An antibody Fv against the ATP synthase F1 epsilon subunit

The target is the ATP synthase F1 epsilon subunit from the canis group: MKYLSVEFITPDAFLEVTNVLSITSYTVDGEFVILPGHEKYIIELRSGIIKLKVDTGLSLFYILNPILKVDLYNCKILANQFINACDVNAVILKKYKQDIEKILHCISDKALLKMAQMQLNFINQIVS

The starting Fv is: VH: EVQLVESGGGLVQPGGSLRLSCAASGFSVSERVIHWVRQAPGKGLEWVAAISPSAGRTYYADSVKGRFTISADTSKNTAYLQMNSLRAEDTAVYYCSRTVHFNGLGVWGQGTLVTVSS VL: DIQMTQSPSSLSASVGDRVTITCRASQDIGSYVAWYQQKPGKAPKLLIYSADNLQSGVPSRFSGSRSGTDFTLTISSLQPEDFATYYCQQQARRSWTFGQGTKVEIK

Computed backbone of the complex, before any changes:
Amino acid sequence: MKYLSVEFITPDAFLEVTNVLSITSYTVDGEFVILPGHEKYIIELRSGIIKLKVDTGLSLFYILNPILKVDLYNCKILANQFINACDVNAVILKKYKQDIEKILHCISDKALLKMAQMQLNFINQIVS
Amino acid sequence: EVQLVESGGGLVQPGGSLRLSCAASGFSVSERVIHWVRQAPGKGLEWVAAISPSAGRTYYADSVKGRFTISADTSKNTAYLQMNSLRAEDTAVYYCSRTVHFNGLGVWGQGTLVTVSS
Amino acid sequence: DIQMTQSPSSLSASVGDRVTITCRASQDIGSYVAWYQQKPGKAPKLLIYSADNLQSGVPSRFSGSRSGTDFTLTISSLQPEDFATYYCQQQARRSWTFGQGTKVEIK
Repeated sequence: MKYLSVEFITPDAFLEVTNVLSITSYTVDGEFVILPGHEKYIIELRSGIIKLKVDTGLSLFYILNPILKVDLYNCKILANQFINACDVNAVILKKYKQDIEKILHCISDKALLKMAQMQLNFINQIVS
Repeated sequence: EVQLVESGGGLVQPGGSLRLSCAASGFSVSERVIHWVRQAPGKGLEWVAAISPSAGRTYYADSVKGRFTISADTSKNTAYLQMNSLRAEDTAVYYCSRTVHFNGLGVWGQGTLVTVSS
Repeated sequence: DIQMTQSPSSLSASVGDRVTITCRASQDIGSYVAWYQQKPGKAPKLLIYSADNLQSGVPSRFSGSRSGTDFTLTISSLQPEDFATYYCQQQARRSWTFGQGTKVEIK
């Protein structure tokens, strides 16, 4: 049986997930499913949930600003951040949200403001 | 069968250089993250470096940053650890390893000994 | 920079004993902890990944658990082949730090 190998990649971390039977992800145009042997493709995904069906069950991840690259049996998901749904720490994330909200009005740089808003939206998707 | 075989260890003087090789079989080094982990005689495990060829990324422990360079050659299906400016504290058995699932290091080579001594 | 504080550094136990080894992370790392067994002269062997998932081929007497930043490896009934050194490792981000190890010796 053929499988996908999936690598989540951020600036300071990575996670490899093997024996993946399918990836369910979302774009602005809807659901996008990737199976082993998928043609070479690069696509920007919507921030939110990505589902990996592995031999042992489902693994769910929250991903921020992801770009997915697939070539046959290898998939790379480049993102600013990823969190396994099983690892969510709601208390810490709510504290982080509060800290961002306190300084949001003080941010004058447009790029930093956009990043701060993206982090808030991502946290709201996870803790809600 | 998935295997990793290290080579290139030996005796070297302080300040010297040595290149370790990690030959892979049963998979392509371009498909996986490869790690180097070392163990000084009688001591615990210490992570040293990692490479994700597909992401074009390398990672180093602070203790070796600037002195060691990890690389991969897909045509030879081999990862390398170039070690420069070696110090006595770099003396260890060096293992290369690969993840099997969720970053668990499930494939290991046999290790290669590097001794840095006058 | 994430430190993994492993305890005890060594222990003596008899065959059949329940053995517990702990590892504490200096900050939140989620469930990204692996446990390894190493015998003298051998490469480490992966036992547990993602804090509590048993690696294929590892006996069911091994288990892992997490409470916040505290992680535990348990051997429910120690066997003669389990006398070894055990390591935890955080796998959340760079430096992917190991604990200092726990040597399990026969009593």

The site centres on a target strand running from Ala13 to Val17, with Thr18 in the loop just beyond. The heavy chain's CDR-H3 lies along this stretch, and its CDR-H2 meets Glu7 and Ile9 on the preceding strand. The light chain reaches Asp87 in a helix, and both chains gather around Phe14.

Binder residues are marked HC or LC and numbered sequentially along each chain; unmarked residues belong to the target. All structures and binding effects here are inferred by computation, and none has been observed experimentally.

We begin with HC V100A in CDR-H3, where the valine hydrogen-bonds to target Thr18 through its backbone. Following this swap, the Fv is predicted to bind more strongly, and the mutant becomes the template, the design on which further swaps are made. Alanine keeps the backbone bond, while HC Arg32 loses its bond to Ser5 and LC Arg94 its bond to Asp12. These contacts do not explain the gain.

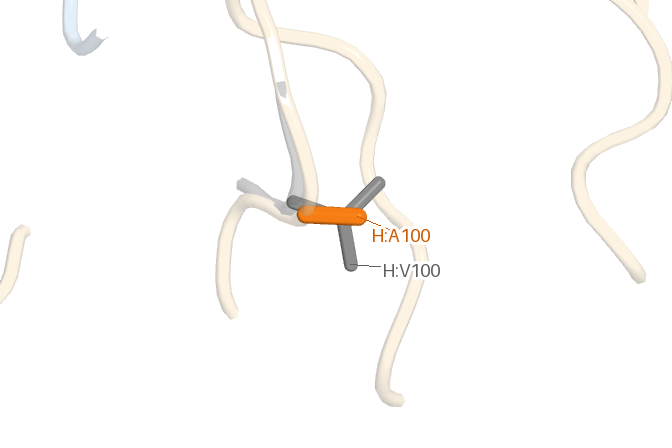
HC V100A, with the old side chain gray and the new one orange; target residues, blue in close-ups, are too distant to appear here. In every panel, a dashed line is a polar contact in that particular model; the description keeps to bonds found in a majority of the models.

HC E31R reverses a charge in CDR-H1, where the glutamate hydrogen-bonds to target Asn74. Predicted binding drops, so the template stands. The arginine mutant bonds to Asn74 through its backbone instead. The shorter acidic side chain may simply be the better partner for that amide.

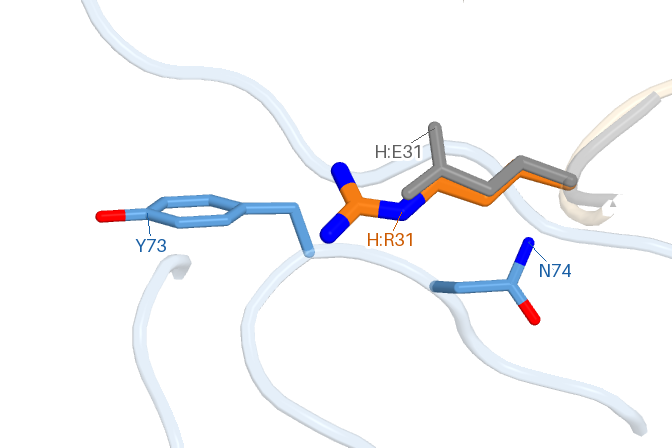
HC E31R beside target Tyr73 and Asn74.

Also in CDR-H1, HC V33Y replaces a valine resting against target Phe14 and Glu16. With tyrosine in place, the modelled binder appears roughly to match the template, and valine stays. The ring keeps both contacts and adds a hydrogen bond to Glu7, which also draws in HC Pro53 and HC Arg57. However, HC Ser52 loses Glu7, HC Ser54 loses its packing against Lys76, and HC Arg32 gives up a salt bridge to Glu16. Gains and losses probably cancel.

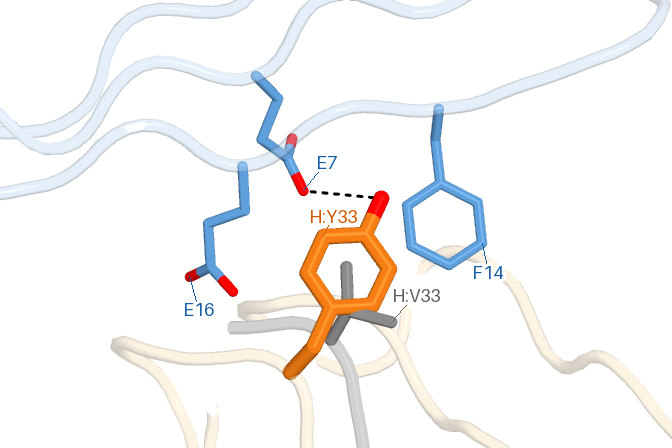
HC V33Y with target Glu7, Phe14 and Glu16.

HC R57L changes a CDR-H2 arginine that lies against target Ile9 and Pro11 and hydrogen-bonds to the backbone of Thr10 and Pro11. Assessed against the target, this mutant is predicted to bind more strongly than the template, and it is carried forward. Leucine touches only Ile9. Packing against Lys76 passes from HC Ser54 to HC Ala55, and HC His101 picks up Val54. A compact hydrophobic group plausibly suits Ile9 better than a flexible, charged one that is costly to order and desolvate.

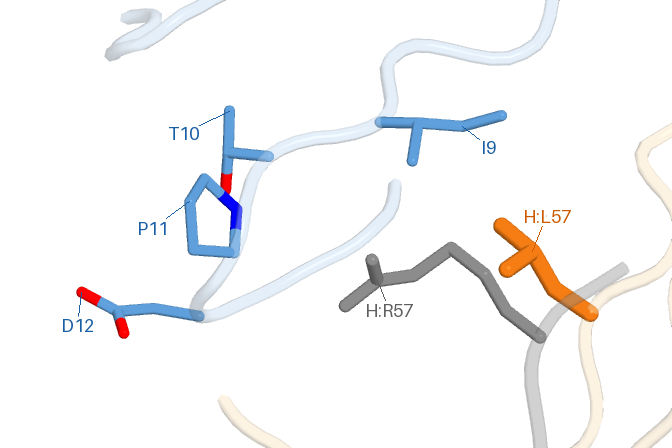
HC R57L alongside target Ile9, Thr10, Pro11 and Asp12.

In CDR-L1, LC S31P replaces a serine that hydrogen-bonds to target Asp87 with both backbone and side chain. As a variant of the template, it is a weaker predicted binder and is set aside. Proline leans on Asn84, and HC Asn103 gains contact with Phe14, but the serine's bonds are gone. Proline has neither an amide hydrogen nor a hydroxyl to offer the carboxylate, which likely accounts for the loss.

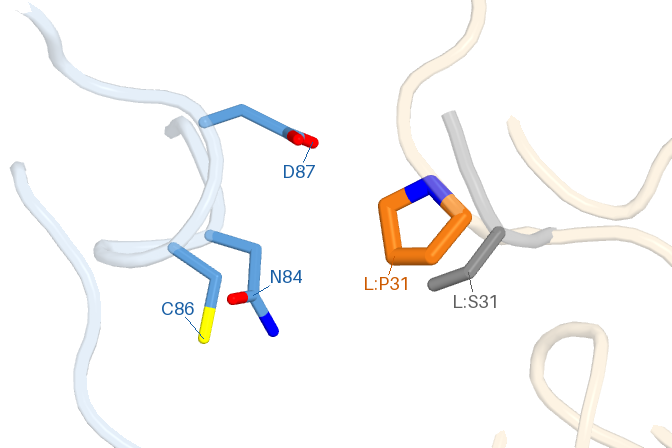
LC S31P near target Asn84, Cys86 and Asp87.

HC N103K alters a CDR-H3 asparagine that hydrogen-bonds to the backbone of target Phe14 and Glu16, rests on Leu15, and pairs its own backbone with Glu16. The computed consequence is that binding worsens sharply, and the swap is discarded. The complex cannot be modelled reliably, so there are no new contacts to read. Lysine is longer and cannot accept a side-chain hydrogen bond, so it probably cannot reproduce the amide's fit to the strand.

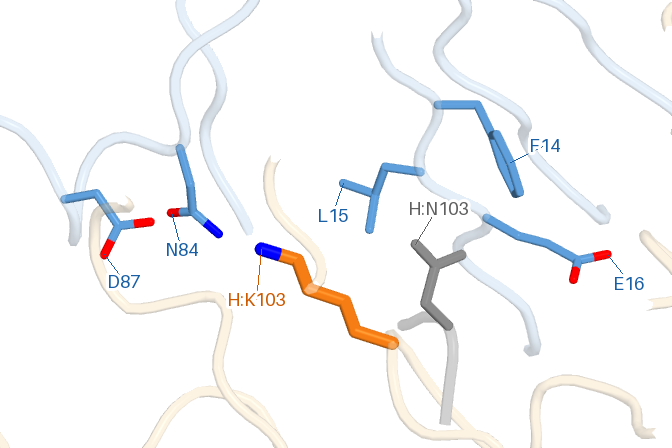
HC N103K with target Phe14, Leu15, Glu16, Asn84 and Asp87.

HC H101L replaces a CDR-H3 histidine that touches target Thr18 and Val54 and hydrogen-bonds to the threonine's backbone and side chain. Following the swap, the Fv is expected to bind more weakly, leaving the template unchanged. Leucine sits against Thr18 and Asn19 without those bonds, and HC Ser54 loses its bond to Lys76. Nonpolar contact seems a poor substitute for polar pairing at this loop.

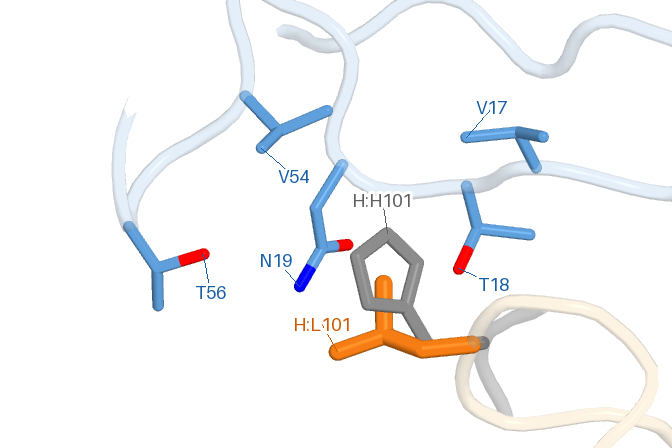
HC H101L among target Val17, Thr18, Asn19, Val54 and Thr56.

LC G30D puts an aspartate in CDR-L1, where glycine only grazes target Asp87. Given this swap, predicted binding falls steeply, and glycine is retained. No dependable bound arrangement emerges. Repulsion between neighbouring carboxylates is a reasonable suspect, although the loop may also need glycine's small size or backbone freedom.

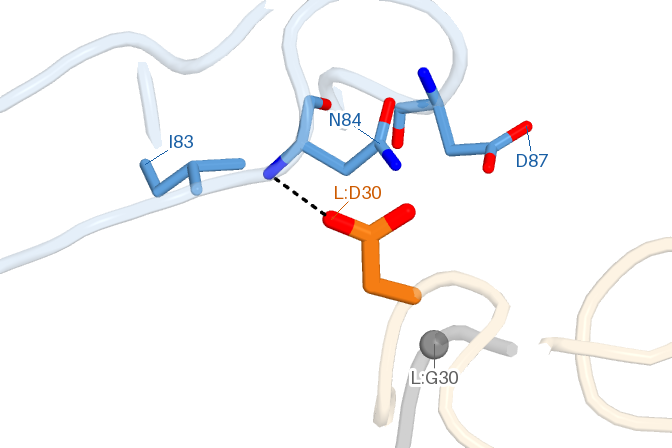
LC G30D near target Ile83, Asn84 and Asp87.

HC N103D returns to the asparagine that bonds to the backbone of target Phe14 and Glu16. With aspartate in place, the modelled binder falls far short of the template and is dropped. Its position on the target is too uncertain to assign contacts. Aspartate keeps the shape but loses the donor group and adds a charge near Glu16. Taken with the lysine mutant, this suggests a need for a neutral amide that both donates and accepts.

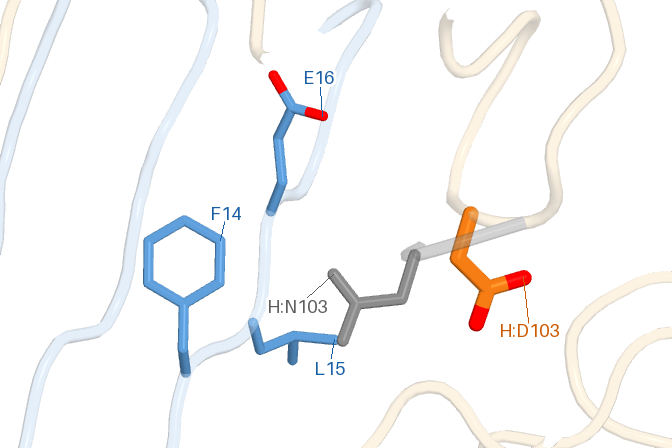
HC N103D against target Phe14, Leu15 and Glu16.

HC S52N enlarges a CDR-H2 serine that hydrogen-bonds to target Glu7. When its binding is computed, the mutant holds the target less strongly than the template, so serine stays. Asparagine still bonds to Glu7, but CDR-H3 contacts shift: HC Ala100 loses Thr18 and HC His101 loses Val54, while HC Asn103 gains packing against Phe14. The extra bulk may nudge the whole Fv out of its preferred seat.

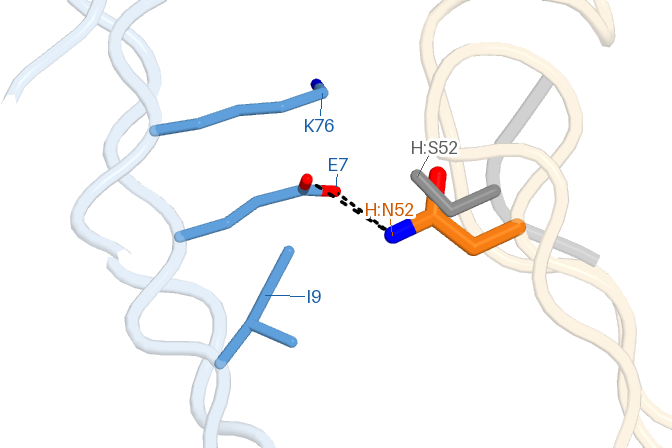
HC S52N with target Glu7, Ile9 and Lys76.

LC G30H places a ring at the glycine that skims target Asp87. This variant of the template is a weaker binder in the prediction and is not kept. Histidine lies against Asp87 and the heavy chain gains some packing along the central strand, but LC Tyr32 leaves Leu15 and HC His101 leaves Val54. Since histidine and aspartate both lose ground, a side chain here may itself be unwelcome, with negative charge an added penalty.

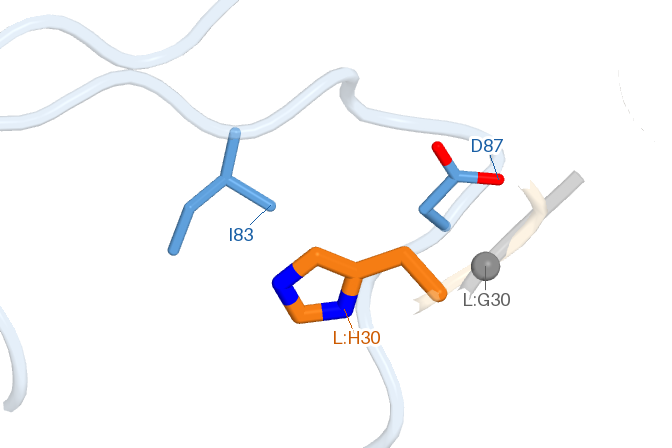
LC G30H beside target Ile83 and Asp87.

HC F102S removes a CDR-H3 ring that covers target Leu15 and Val17, at a residue whose backbone pairs with Glu16. The predicted effect is that binding worsens greatly, and phenylalanine remains. Serine preserves the backbone pairing but loses the hydrophobic contacts. HC Ala100 also loses its bond to Thr18, HC His101 its bond to that residue's backbone, and HC Ala55 its contact with Lys76. The ring probably both buries a greasy patch and steadies the loop.

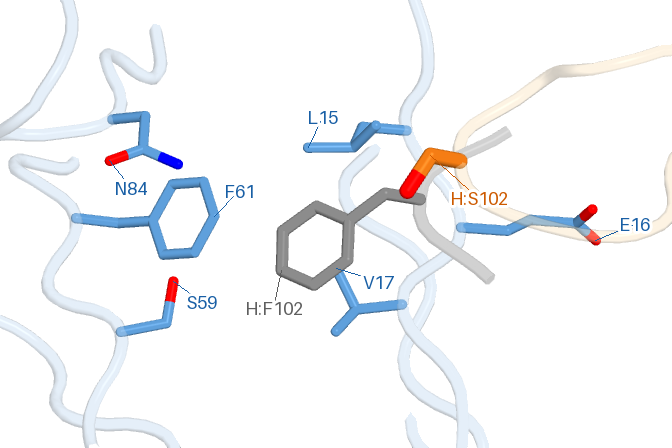
HC F102S with target Leu15, Glu16, Val17, Ser59, Phe61 and Asn84.

HC H101Q revisits the histidine that bonds to target Thr18 and touches Val54. Following this swap, the Fv is predicted to bind more strongly, and glutamine joins the template. It keeps the bond to the Thr18 backbone and lies against Val17 and Thr18. Unlike leucine it can hydrogen-bond, and it may follow the end of the strand more easily than a rigid imidazole.

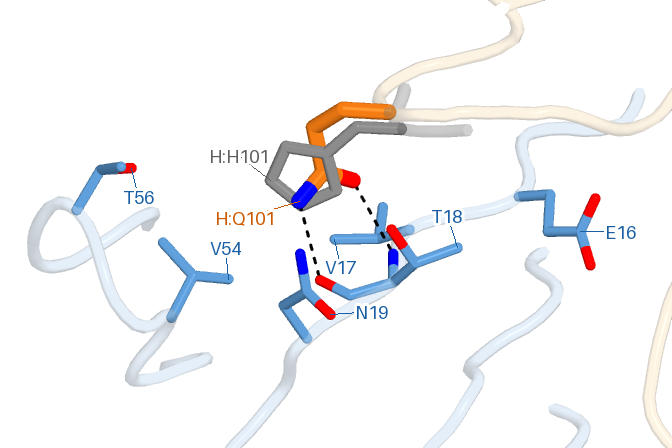
HC H101Q among target Glu16, Val17, Thr18, Asn19, Val54 and Thr56.

HC A100R puts a long, charged side chain where alanine meets target Thr18 only through its backbone. Modelled binding drops a long way, so alanine stays. No trustworthy complex is available to inspect. With alanine ahead of valine and arginine far behind, I suspect that bulk here disturbs the shape of CDR-H3, though charge could contribute.

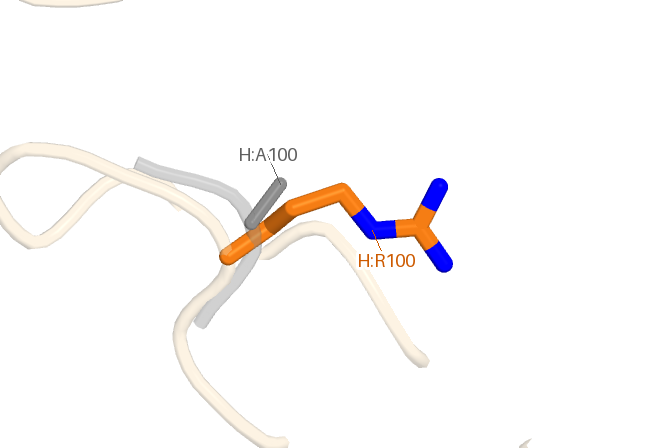
HC A100R, with no target residue near enough to be drawn.

HC Y59A trims away a CDR-H2 ring that rests on target Phe14. With alanine in place, the binder appears about level with the template in predicted binding, and tyrosine is retained. Alanine makes no lasting target contact, and HC Ser54 loses its bond to Lys76. The tyrosine may be dispensable because other binder residues also surround Phe14.

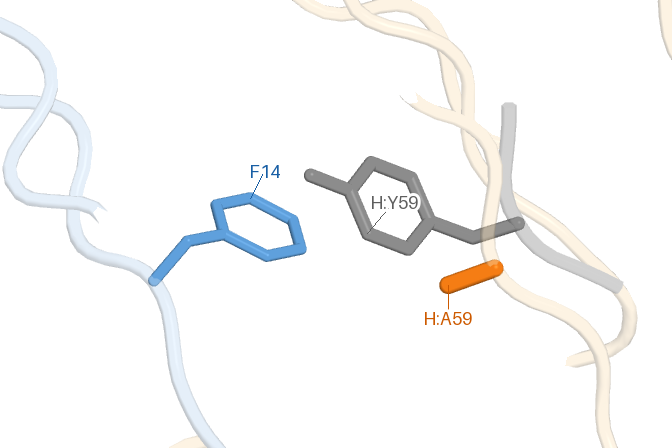
HC Y59A next to target Phe14.

LC Y32W enlarges the CDR-L1 aromatic that touches target Leu15. Assessed for binding, the mutant is predicted to hold the target about as strongly as the template, which stays as it is. Tryptophan keeps Leu15 and extends to Phe61 and Asn84. The wider contact brings no clear benefit, perhaps because accommodating the larger ring has its own cost.

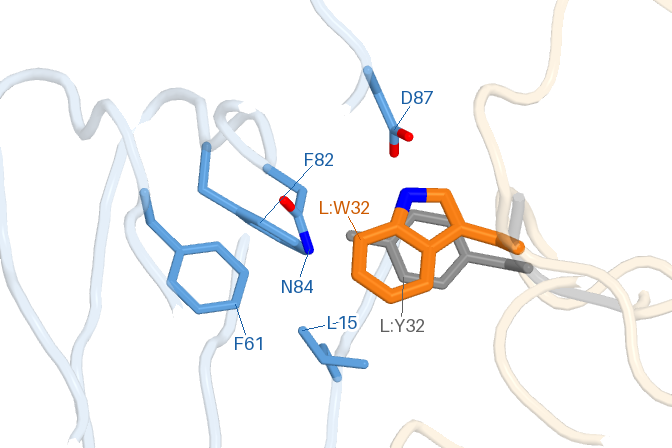
LC Y32W with target Leu15, Phe61, Phe82, Asn84 and Asp87.

LC R93G removes a CDR-L3 arginine that scarcely reaches target Asp12. As a variant of the template, it is a stronger predicted binder and is adopted. Glycine itself only brushes Asp12, Ala13 and Phe14. Its neighbour LC Arg94, however, now bonds to the Thr10 backbone, lies against Pro11 and regains backbone pairing with Asp12, while HC Val33 loses contact with Phe14. Glycine likely gives the loop the room or flexibility to settle against this target turn.

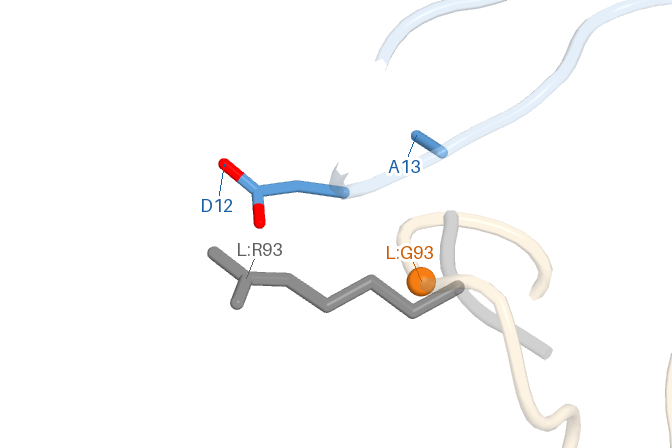
LC R93G beside target Asp12 and Ala13.

The best design overall combines HC V100A, HC R57L, HC H101Q and LC R93G. It is predicted to bind far better than the starting Fv, and its interface is modelled with confidence.

Its sequence is: VH: EVQLVESGGGLVQPGGSLRLSCAASGFSVSERVIHWVRQAPGKGLEWVAAISPSAGLTYYADSVKGRFTISADTSKNTAYLQMNSLRAEDTAVYYCSRTAQFNGLGVWGQGTLVTVSS VL: DIQMTQSPSSLSASVGDRVTITCRASQDIGSYVAWYQQKPGKAPKLLIYSADNLQSGVPSRFSGSRSGTDFTLTISSLQPEDFATYYCQQQAGRSWTFGQGTKVEIK

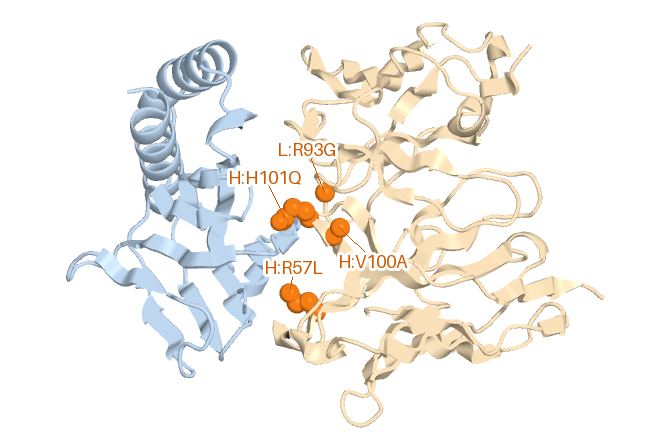
The whole final complex, with the target pale blue, the binder pale orange and the side chains that differ from the start as orange spheres.

For this target, the predictions favor a CDR-H3 that pairs closely with the stretch from Phe14 to Thr18. That means a small residue at HC 100, a flexible hydrogen-bonding one such as glutamine at HC 101, a hydrophobic ring at HC 102 over Leu15 and Val17, and asparagine at HC 103 against the strand's backbone. Around this core, they favor serine at HC 52 for Glu7, leucine at HC 57 for Ile9, and serine at LC 31 for Asp87. Glycine is preferred at LC 30 and at LC 93, where it seems to let LC Arg94 engage the target from Thr10 to Asp12.

Larger rings at HC 33 or LC 32 bring no clear predicted gain, and the ring at HC 59 appears optional. The predictions weigh against arginine at HC 31, asparagine at HC 52, leucine at HC 101, histidine at LC 30 and proline at LC 31. They weigh most heavily against either charge at HC 103, arginine at HC 100, aspartate at LC 30, and exchanging the HC 102 ring for a small polar side chain.